# Side chains at the interface of a minibinder and a SocA family protein

The target is a SocA family protein from Cyanophyceae.

Target sequence: MSETQGILLTKDKFNPQEKEEKKHKEEPHTTDALDVACYFLYQVDREAGDTISPLKLQKLVYYAQAWSLALKDKPLFSEEIQAWVHGPVVYKIWDTYKEYKYSAIPLPSDPLPEFIDDQIEVLDEVWNAYGELSAKRLEQLTHSETPWIKARQGLDAGERSQNVISLDDMKSYYLSLVVEDGEEEQNP

Starting minibinder: QRLSPEELEEAESLFADEELSAIDLEKANHVPFLRRMRNPNAPDGYTSILGMMPIAEVEALLAQ

Predicted starting complex, target first:
Amino acid sequence: MSETQGILLTKDKFNPQEKEEKKHKEEPHTTDALDVACYFLYQVDREAGDTISPLKLQKLVYYAQAWSLALKDKPLFSEEIQAWVHGPVVYKIWDTYKEYKYSAIPLPSDPLPEFIDDQIEVLDEVWNAYGELSAKRLEQLTHSETPWIKARQGLDAGERSQNVISLDDMKSYYLSLVVEDGEEEQNP
Amino acid sequence: QRLSPEELEEAESLFADEELSAIDLEKANHVPFLRRMRNPNAPDGYTSILGMMPIAEVEALLAQ
């Protein structure tokens, strides 16, 4: 059966207006949180013997959303993040990977999800900064950071919750960790 | 996706404590911090590098 569309046009139908609209807000490339999780599962160097547990995966996905809000003023995904005792959790990711408990999650059979360049930039920065830290260390970091703490305000220590972590609190907190380096203009 | 208290307790228990690694200990006094520089040639106007910074340095910067 011949393919009548998807013909690769050599002049590619260049459309400056289409690119301009895409650059502004043409693509609601809010991904699925599971796609972000899958991206990180593909980054694990399994030939070197590295592994990733469900707890570690949750923290990486959380930080990806956090830094996307801080750096791009856009969420990567629309799923809520909940303030569990073990730190931030996306329920859909927990439900998907709960069978592995504290063991290694295998390489998924799904193909690597596609992301736009701005999203890849955030995902790679998060992997490079956090990816070598253990799940335990990442959990400890989130416990000391305002978004998780504030979502648990009024709870006893160790009290379990599914309270939603505020995206505004995430954006505000992680922006506070940004330092401008270098002087193209006078810094405030 | 609301869980009963018993279901949430079981769900939390599946996140058994893991141990810290040598890398975690090496970076025990470091926190993630982002350095950025305005770059009008970059798509979002910045070149940014997320890295680890000693917490004492972060506190000094915030005190300014």

All structures here are predicted, and every effect on binding is computed from those models rather than measured.

## Helix 2 and the loop before it

The first mutant is E19D/D24H. Binder Glu19 only grazes target Ser134 and Lys136, while Asp24 hydrogen bonds to Ser134, including its backbone, and lies against Arg137. The calculation strongly disfavors the pair and finds no reliable bound arrangement. Histidine probably cannot reproduce the hydrogen bonds of a compact carboxylate, though the other substitution may contribute.

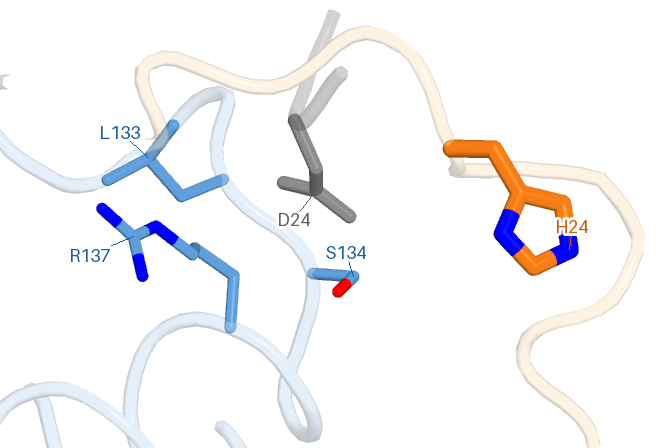
D24H, laid onto the earlier design's pose, near target Leu133, Ser134 and Arg137, with the old side chain gray, the new one orange and target residues blue. Here and below, any dashes link polar atoms that lie close in one sampled model; the description keeps to bonds found in a majority of the models.

R2T/D24G changes the same aspartate along with binder Arg2, which brushes target Gln162. This mutant is also strongly disfavored, and its placement is uncertain. Glycine has no side chain to offer Ser134 and tends to destabilize helices, so the loss of Asp24 is again the likely cause.

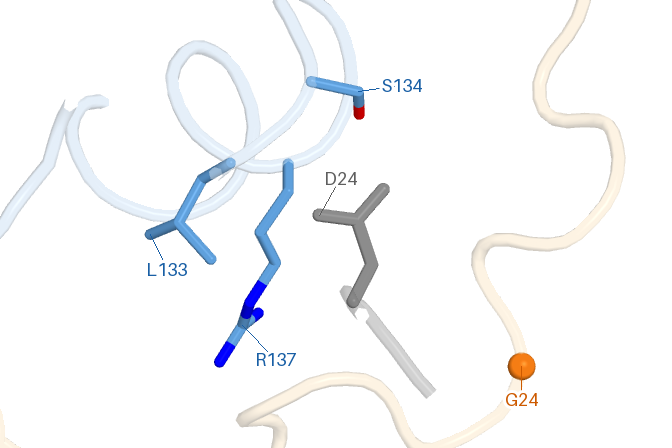
D24G, laid onto the earlier design's pose, near target Ser134 and Arg137.

D24H/L50V adds a change in strand 2, where binder Leu50 rests on target Trp67, Glu125 and Ala129. Once more the calculation strongly disfavors the mutant and cannot dock it with confidence. These three mutants share the loss of Asp24, which suggests an anchoring role, although it is never changed alone. The starting sequence remains the working design.

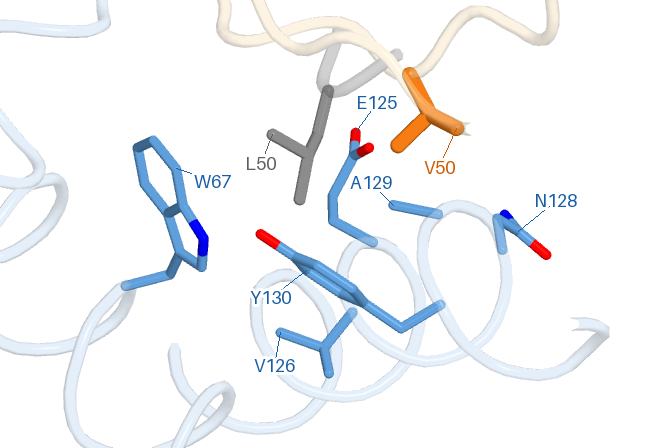
L50V among target Trp67, Glu125, Val126, Ala129 and Tyr130.

## Helix 1 and the loop after it

In F15H/L20D, binder Phe15 starts out nestled among target Pro54, Leu55, Gln58, Trp84, His86, Val89 and Trp94, and Leu20 lies against Lys136 and Arg137. The mutant is disfavored. His15 retains only target Leu55 and His86. Asp20 gains a salt bridge to Lys136, but binder Glu9 loses its bridge to target Arg160. A smaller, polar ring probably fills this largely hydrophobic pocket too poorly for the new charge pair to compensate.

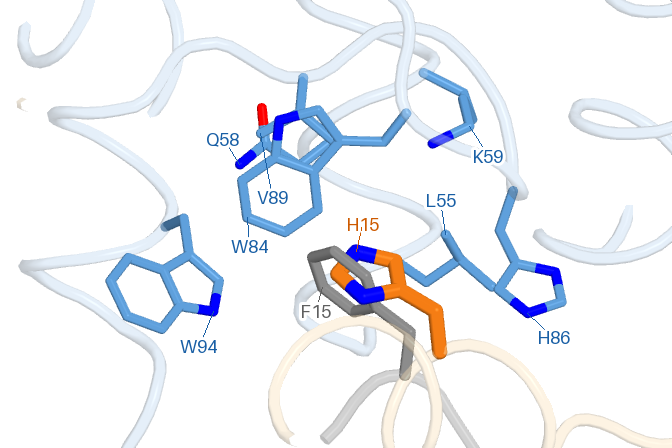
F15H among target Leu55, Gln58, Trp84, His86, Val89 and Trp94.

E9H/E19I replaces binder Glu9, the partner of target Arg160, and the lightly contacting Glu19. The calculation disfavors it, and no dependable model of the complex emerges. A mostly neutral histidine would be expected to forfeit the salt bridge. However, both mutants that alter Glu19 lack a reliable pose, so that residue may matter more than its contacts suggest.

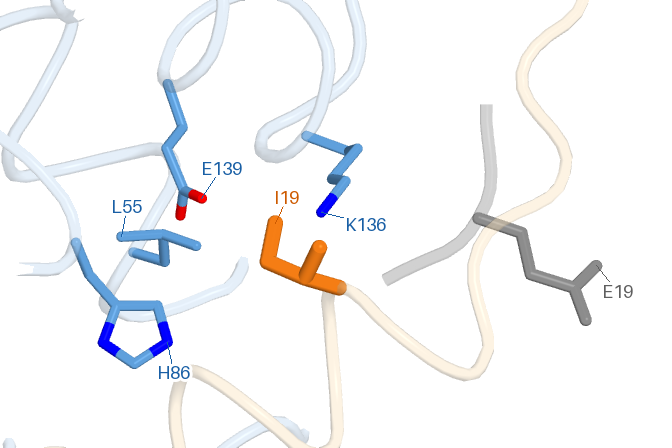
E19I, laid onto the earlier design's pose, near target Leu55, His86, Lys136 and Glu139.

## The strands and helix 3

F33L/S48E alters both binder strands. Phe33 sits against Leu177 and Val179, where the binder pairs with a target strand, and Ser48 just reaches target Glu125. The calculation strongly favors this mutant, which becomes the working design. Leu33 keeps only the Val179 contact, while Glu48 skims target Leu71 and Glu125. Nearby, binder Arg35 now packs against its salt-bridge partner, target Asp181. Leucine may let the paired strands settle more comfortably, but the contacts do not explain so large a gain, and neither substitution can be credited alone.

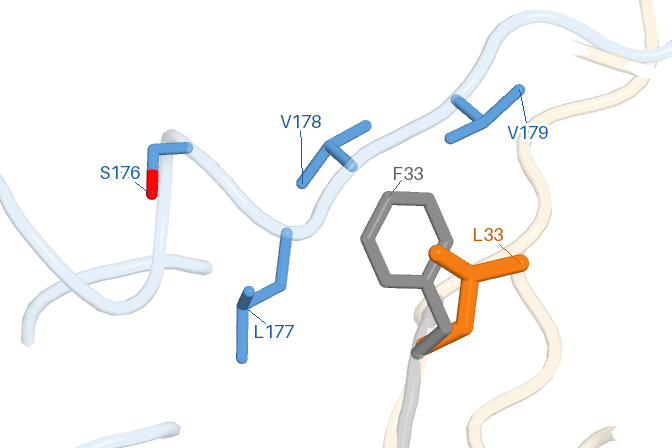
F33L beside target Ser176, Leu177, Val178 and Val179.

Next comes G51Q/M52F. Binder Gly51 has a marginal contact with target Ala129, and Met52 touches Leu133. The pair is favored, and both substitutions are carried forward. Gln51 stays peripheral, but Phe52 spreads across target Ala129, Tyr130, Leu133 and Leu141. Binder Pro32 gives up target Tyr130, and Leu62 picks up Val179. Fuller coverage of this hydrophobic patch by an aromatic ring is the likely benefit, though replacing glycine could also steady the strand.

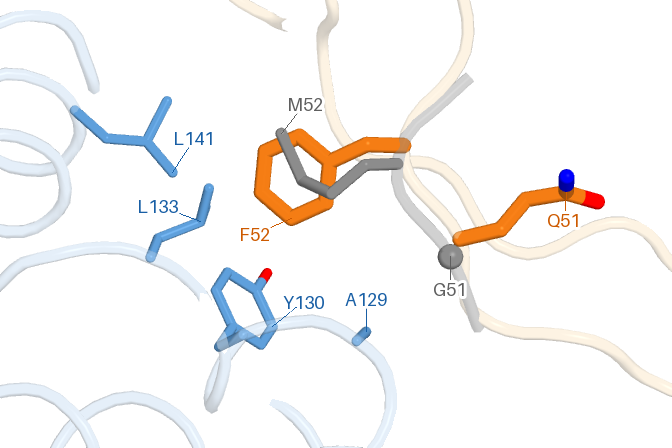
M52F and G51Q near target Ala129, Tyr130, Leu133 and Leu141.

L34M/L61F starts from binder Leu34, which contacts target Trp67, Leu71 and Val178 and pairs its backbone with Leu177 and Val179. Binder Leu61, in helix 3, leans on target Val179 and Asp181. This combination is disfavored by the calculation. Met34 preserves the leucine's contacts, whereas Phe61 loses Asp181 and its neighbor Leu62 loses Val179. A bulky ring at position 61 may fit poorly against the target strand.

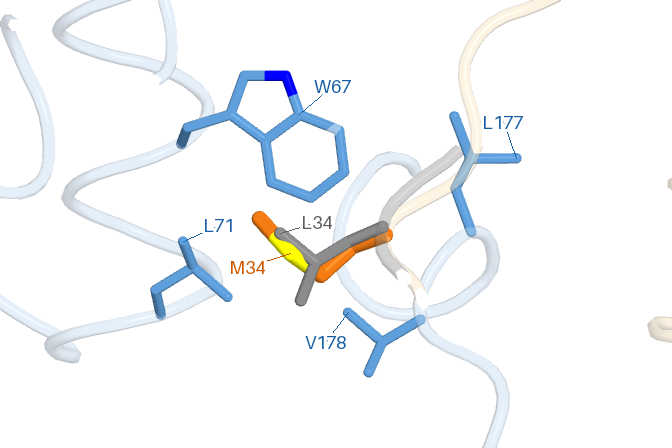
L34M beside target Trp67, Leu71, Leu177 and Val178.

L50R/L61Y changes binder Leu61 again, together with Leu50, which in the working design lies among target Trp67, Glu125, Val126, Ala129 and Tyr130. The calculation strongly disfavors the mutant and leaves its binding position unresolved. Arginine would bring a charge into a mostly nonpolar site, and tyrosine again puts a ring at position 61. Either could be responsible.

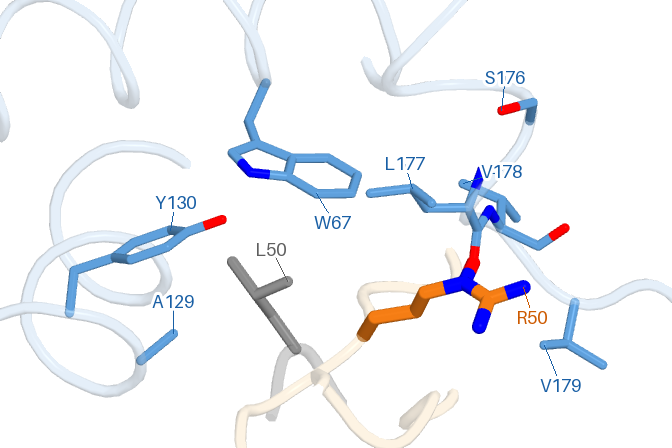
L50R near target Trp67, Ala129, Tyr130 and Val178.

## The N-terminal region and strand 1

In L8V/L33Y, the residues replaced are binder Leu8, set against target Trp84, Arg160, Ser161 and Gln162, and Leu33, on Val179. The result is disfavored. The shorter Val8 no longer reaches Trp84 or Ser161, while Tyr33 extends over Leu177, Val178 and Val179. Lost packing in helix 1 is a plausible cause. Yet Phe33 also touches more of the target than Leu33 and belongs to a less favored design, so wider contact here need not help.

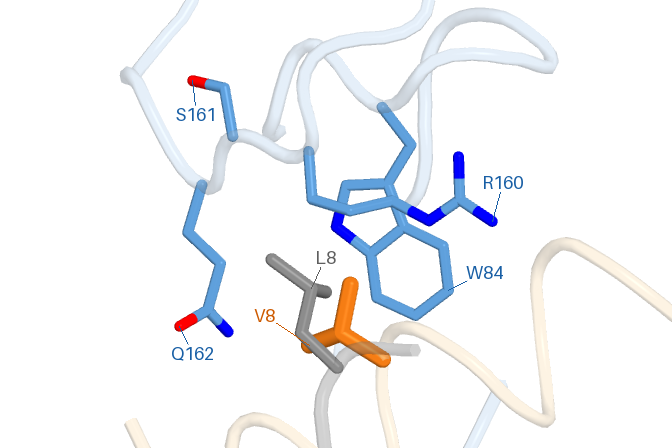
L8V near target Trp84, Arg160, Ser161 and Gln162.

Q1W/E18V replaces binder Gln1, which rests on target Tyr91 and bonds through its backbone to Gln162, and Glu18, which hydrogen bonds to target Ser53 and touches Leu55. It is strongly disfavored by the calculation. Trp1 has the same partners as the glutamine, but Val18 loses both of the glutamate's and merely brushes Lys136. The missing hydrogen bond, which valine's side chain cannot make, is the more evident explanation.

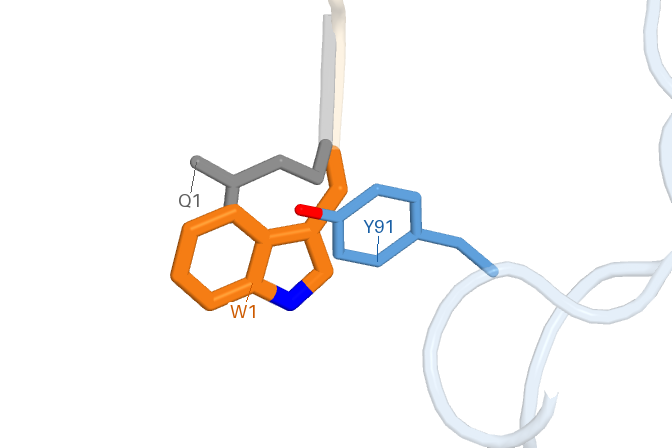
Q1W beside target Tyr91.

R2Q/L34Y revisits binder Arg2, at the fringe near target Gln162, and Leu34, on target Trp67, Leu71 and Val178. The calculation neither favors nor disfavors it, so the working design stands. Gln2 remains marginal. Tyr34 keeps the packing and backbone pairing and also reaches target Phe14, while binder Arg36 and Leu62 each lose some packing. Leucine, methionine and tyrosine all maintain the pairing at position 34, probably because it depends on main-chain atoms.

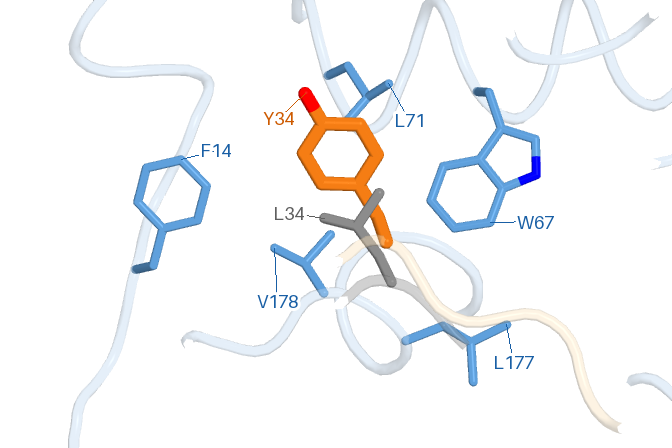
L34Y among target Phe14, Trp67, Leu71, Leu177 and Val178.

L14D/M37F changes binder Leu14, which lies on target Trp94, Lys98 and Lys101, and Met37, which touches target Asp181. The predicted effect is about neutral. Asp14 keeps only Lys101, while Phe37 adds contacts with target Glu183, Glu184 and Glu185. A loss and a gain may cancel, or both positions may simply be tolerant.

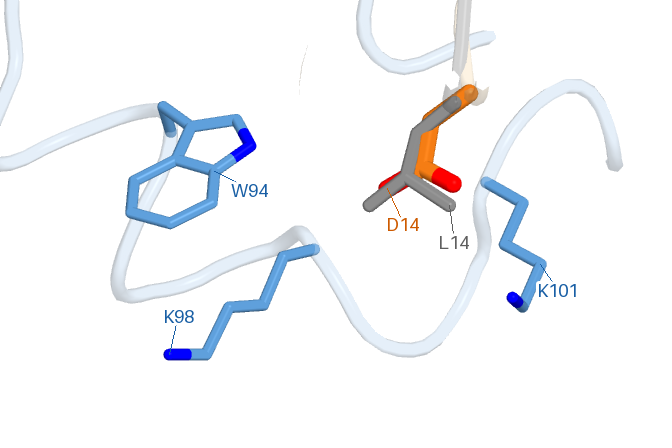
L14D near target Trp94, Lys98 and Lys101.

## Helix 1 and the approach to helix 2

L14M/S21G pairs another change at binder Leu14 with one at Ser21, which has only a glancing contact with target Ser134. The calculation is essentially indifferent, and neither substitution is kept. Met14 reaches the same target residues as leucine, and Gly21 stays peripheral. Together with the aspartate mutant, this suggests that position 14 accepts quite different side chains.

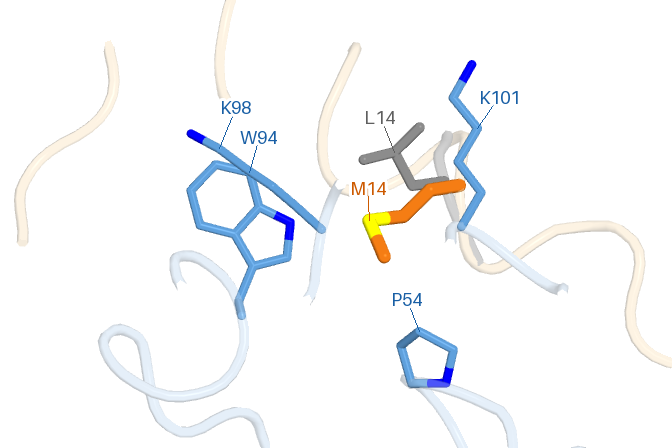
L14M near target Pro54, Trp94, Lys98 and Lys101.

In L20R/L33V, binder Leu20 begins against target Lys136 and Arg137, and Leu33 against Val179. The calculation strongly disfavors this pair. Val33 still contacts Val179, but Arg20 only skirts target Ser134, Lys136 and Gln140. Repulsion from the positively charged Lys136 and Arg137 is a reasonable inference, consistent with the salt bridge that aspartate forms here, although a cost from Val33 cannot be excluded.

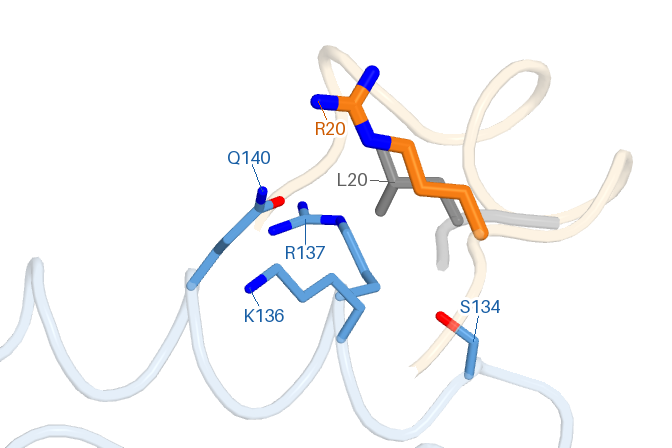
L20R near target Ser134, Lys136, Arg137 and Gln140.

E12A/I49L replaces binder Glu12, which lies against target Trp84, Val85, His86 and Arg160 and hydrogen bonds to the backbone of Val85 and His86. Binder Ile49 is barely in contact with target Glu125. The mutant is disfavored. Leu49 remains marginal, Ala12 retains just a backbone hydrogen bond to His86, and binder Phe15 loses target Pro54 and Trp84. The glutamate probably helps hold helix 1, and with it the phenylalanine, in place.

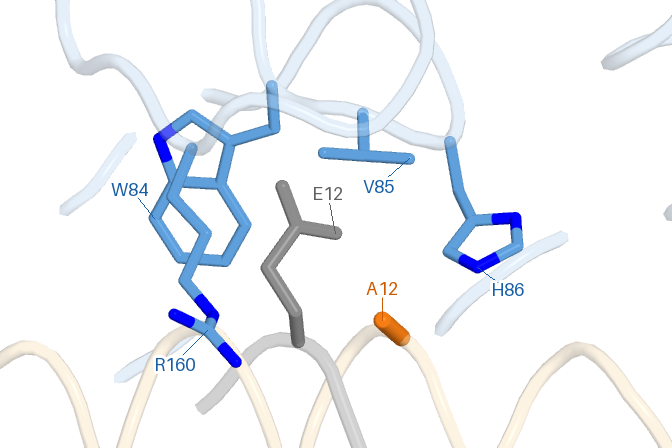
E12A near target Trp84, Val85, His86 and Arg160.

## What the target wants from a binder

The best design overall carries F33L/S48E/G51Q/M52F. The calculation strongly favors it over the start and models its interface with confidence.

Final sequence: QRLSPEELEEAESLFADEELSAIDLEKANHVPLLRRMRNPNAPDGYTEILQFMPIAEVEALLAQ

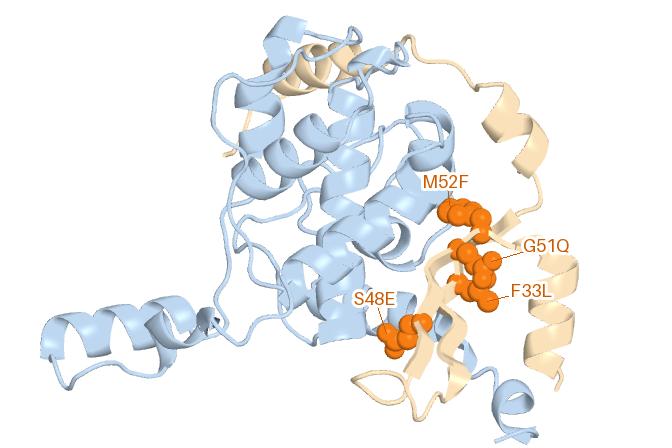
The final complex, with the target pale blue, the binder pale orange and side chains that differ from the start as orange spheres.

Because substitutions come in pairs, each positional preference is an inference. Along binder helix 1, the predictions favor leucine at position 8 and phenylalanine at 15 for the hydrophobic surfaces around target Trp84. They also favor acidic side chains at specific polar sites: binder Glu9 for target Arg160, Glu12 for the backbone of Val85 and His86, Glu18 for Ser53 and, with the most consistent support, Asp24 for Ser134.

In the strands, the predictions favor backbone pairing of binder positions 34 and 36 with target Leu177, Val179 and Asp181, leucine at binder positions 33 and 50, and phenylalanine at 52 over target Tyr130, Leu133 and Leu141. Binder Glu48 and Gln51 accompany the gains without a clear role. Positions 14, 21 and 37 appear tolerant, and 34 accepts tyrosine.

The calculation argues against removing the acidic anchors, shrinking binder Leu8 or Phe15, placing arginine at position 20 or 50, and putting an aromatic ring at 61.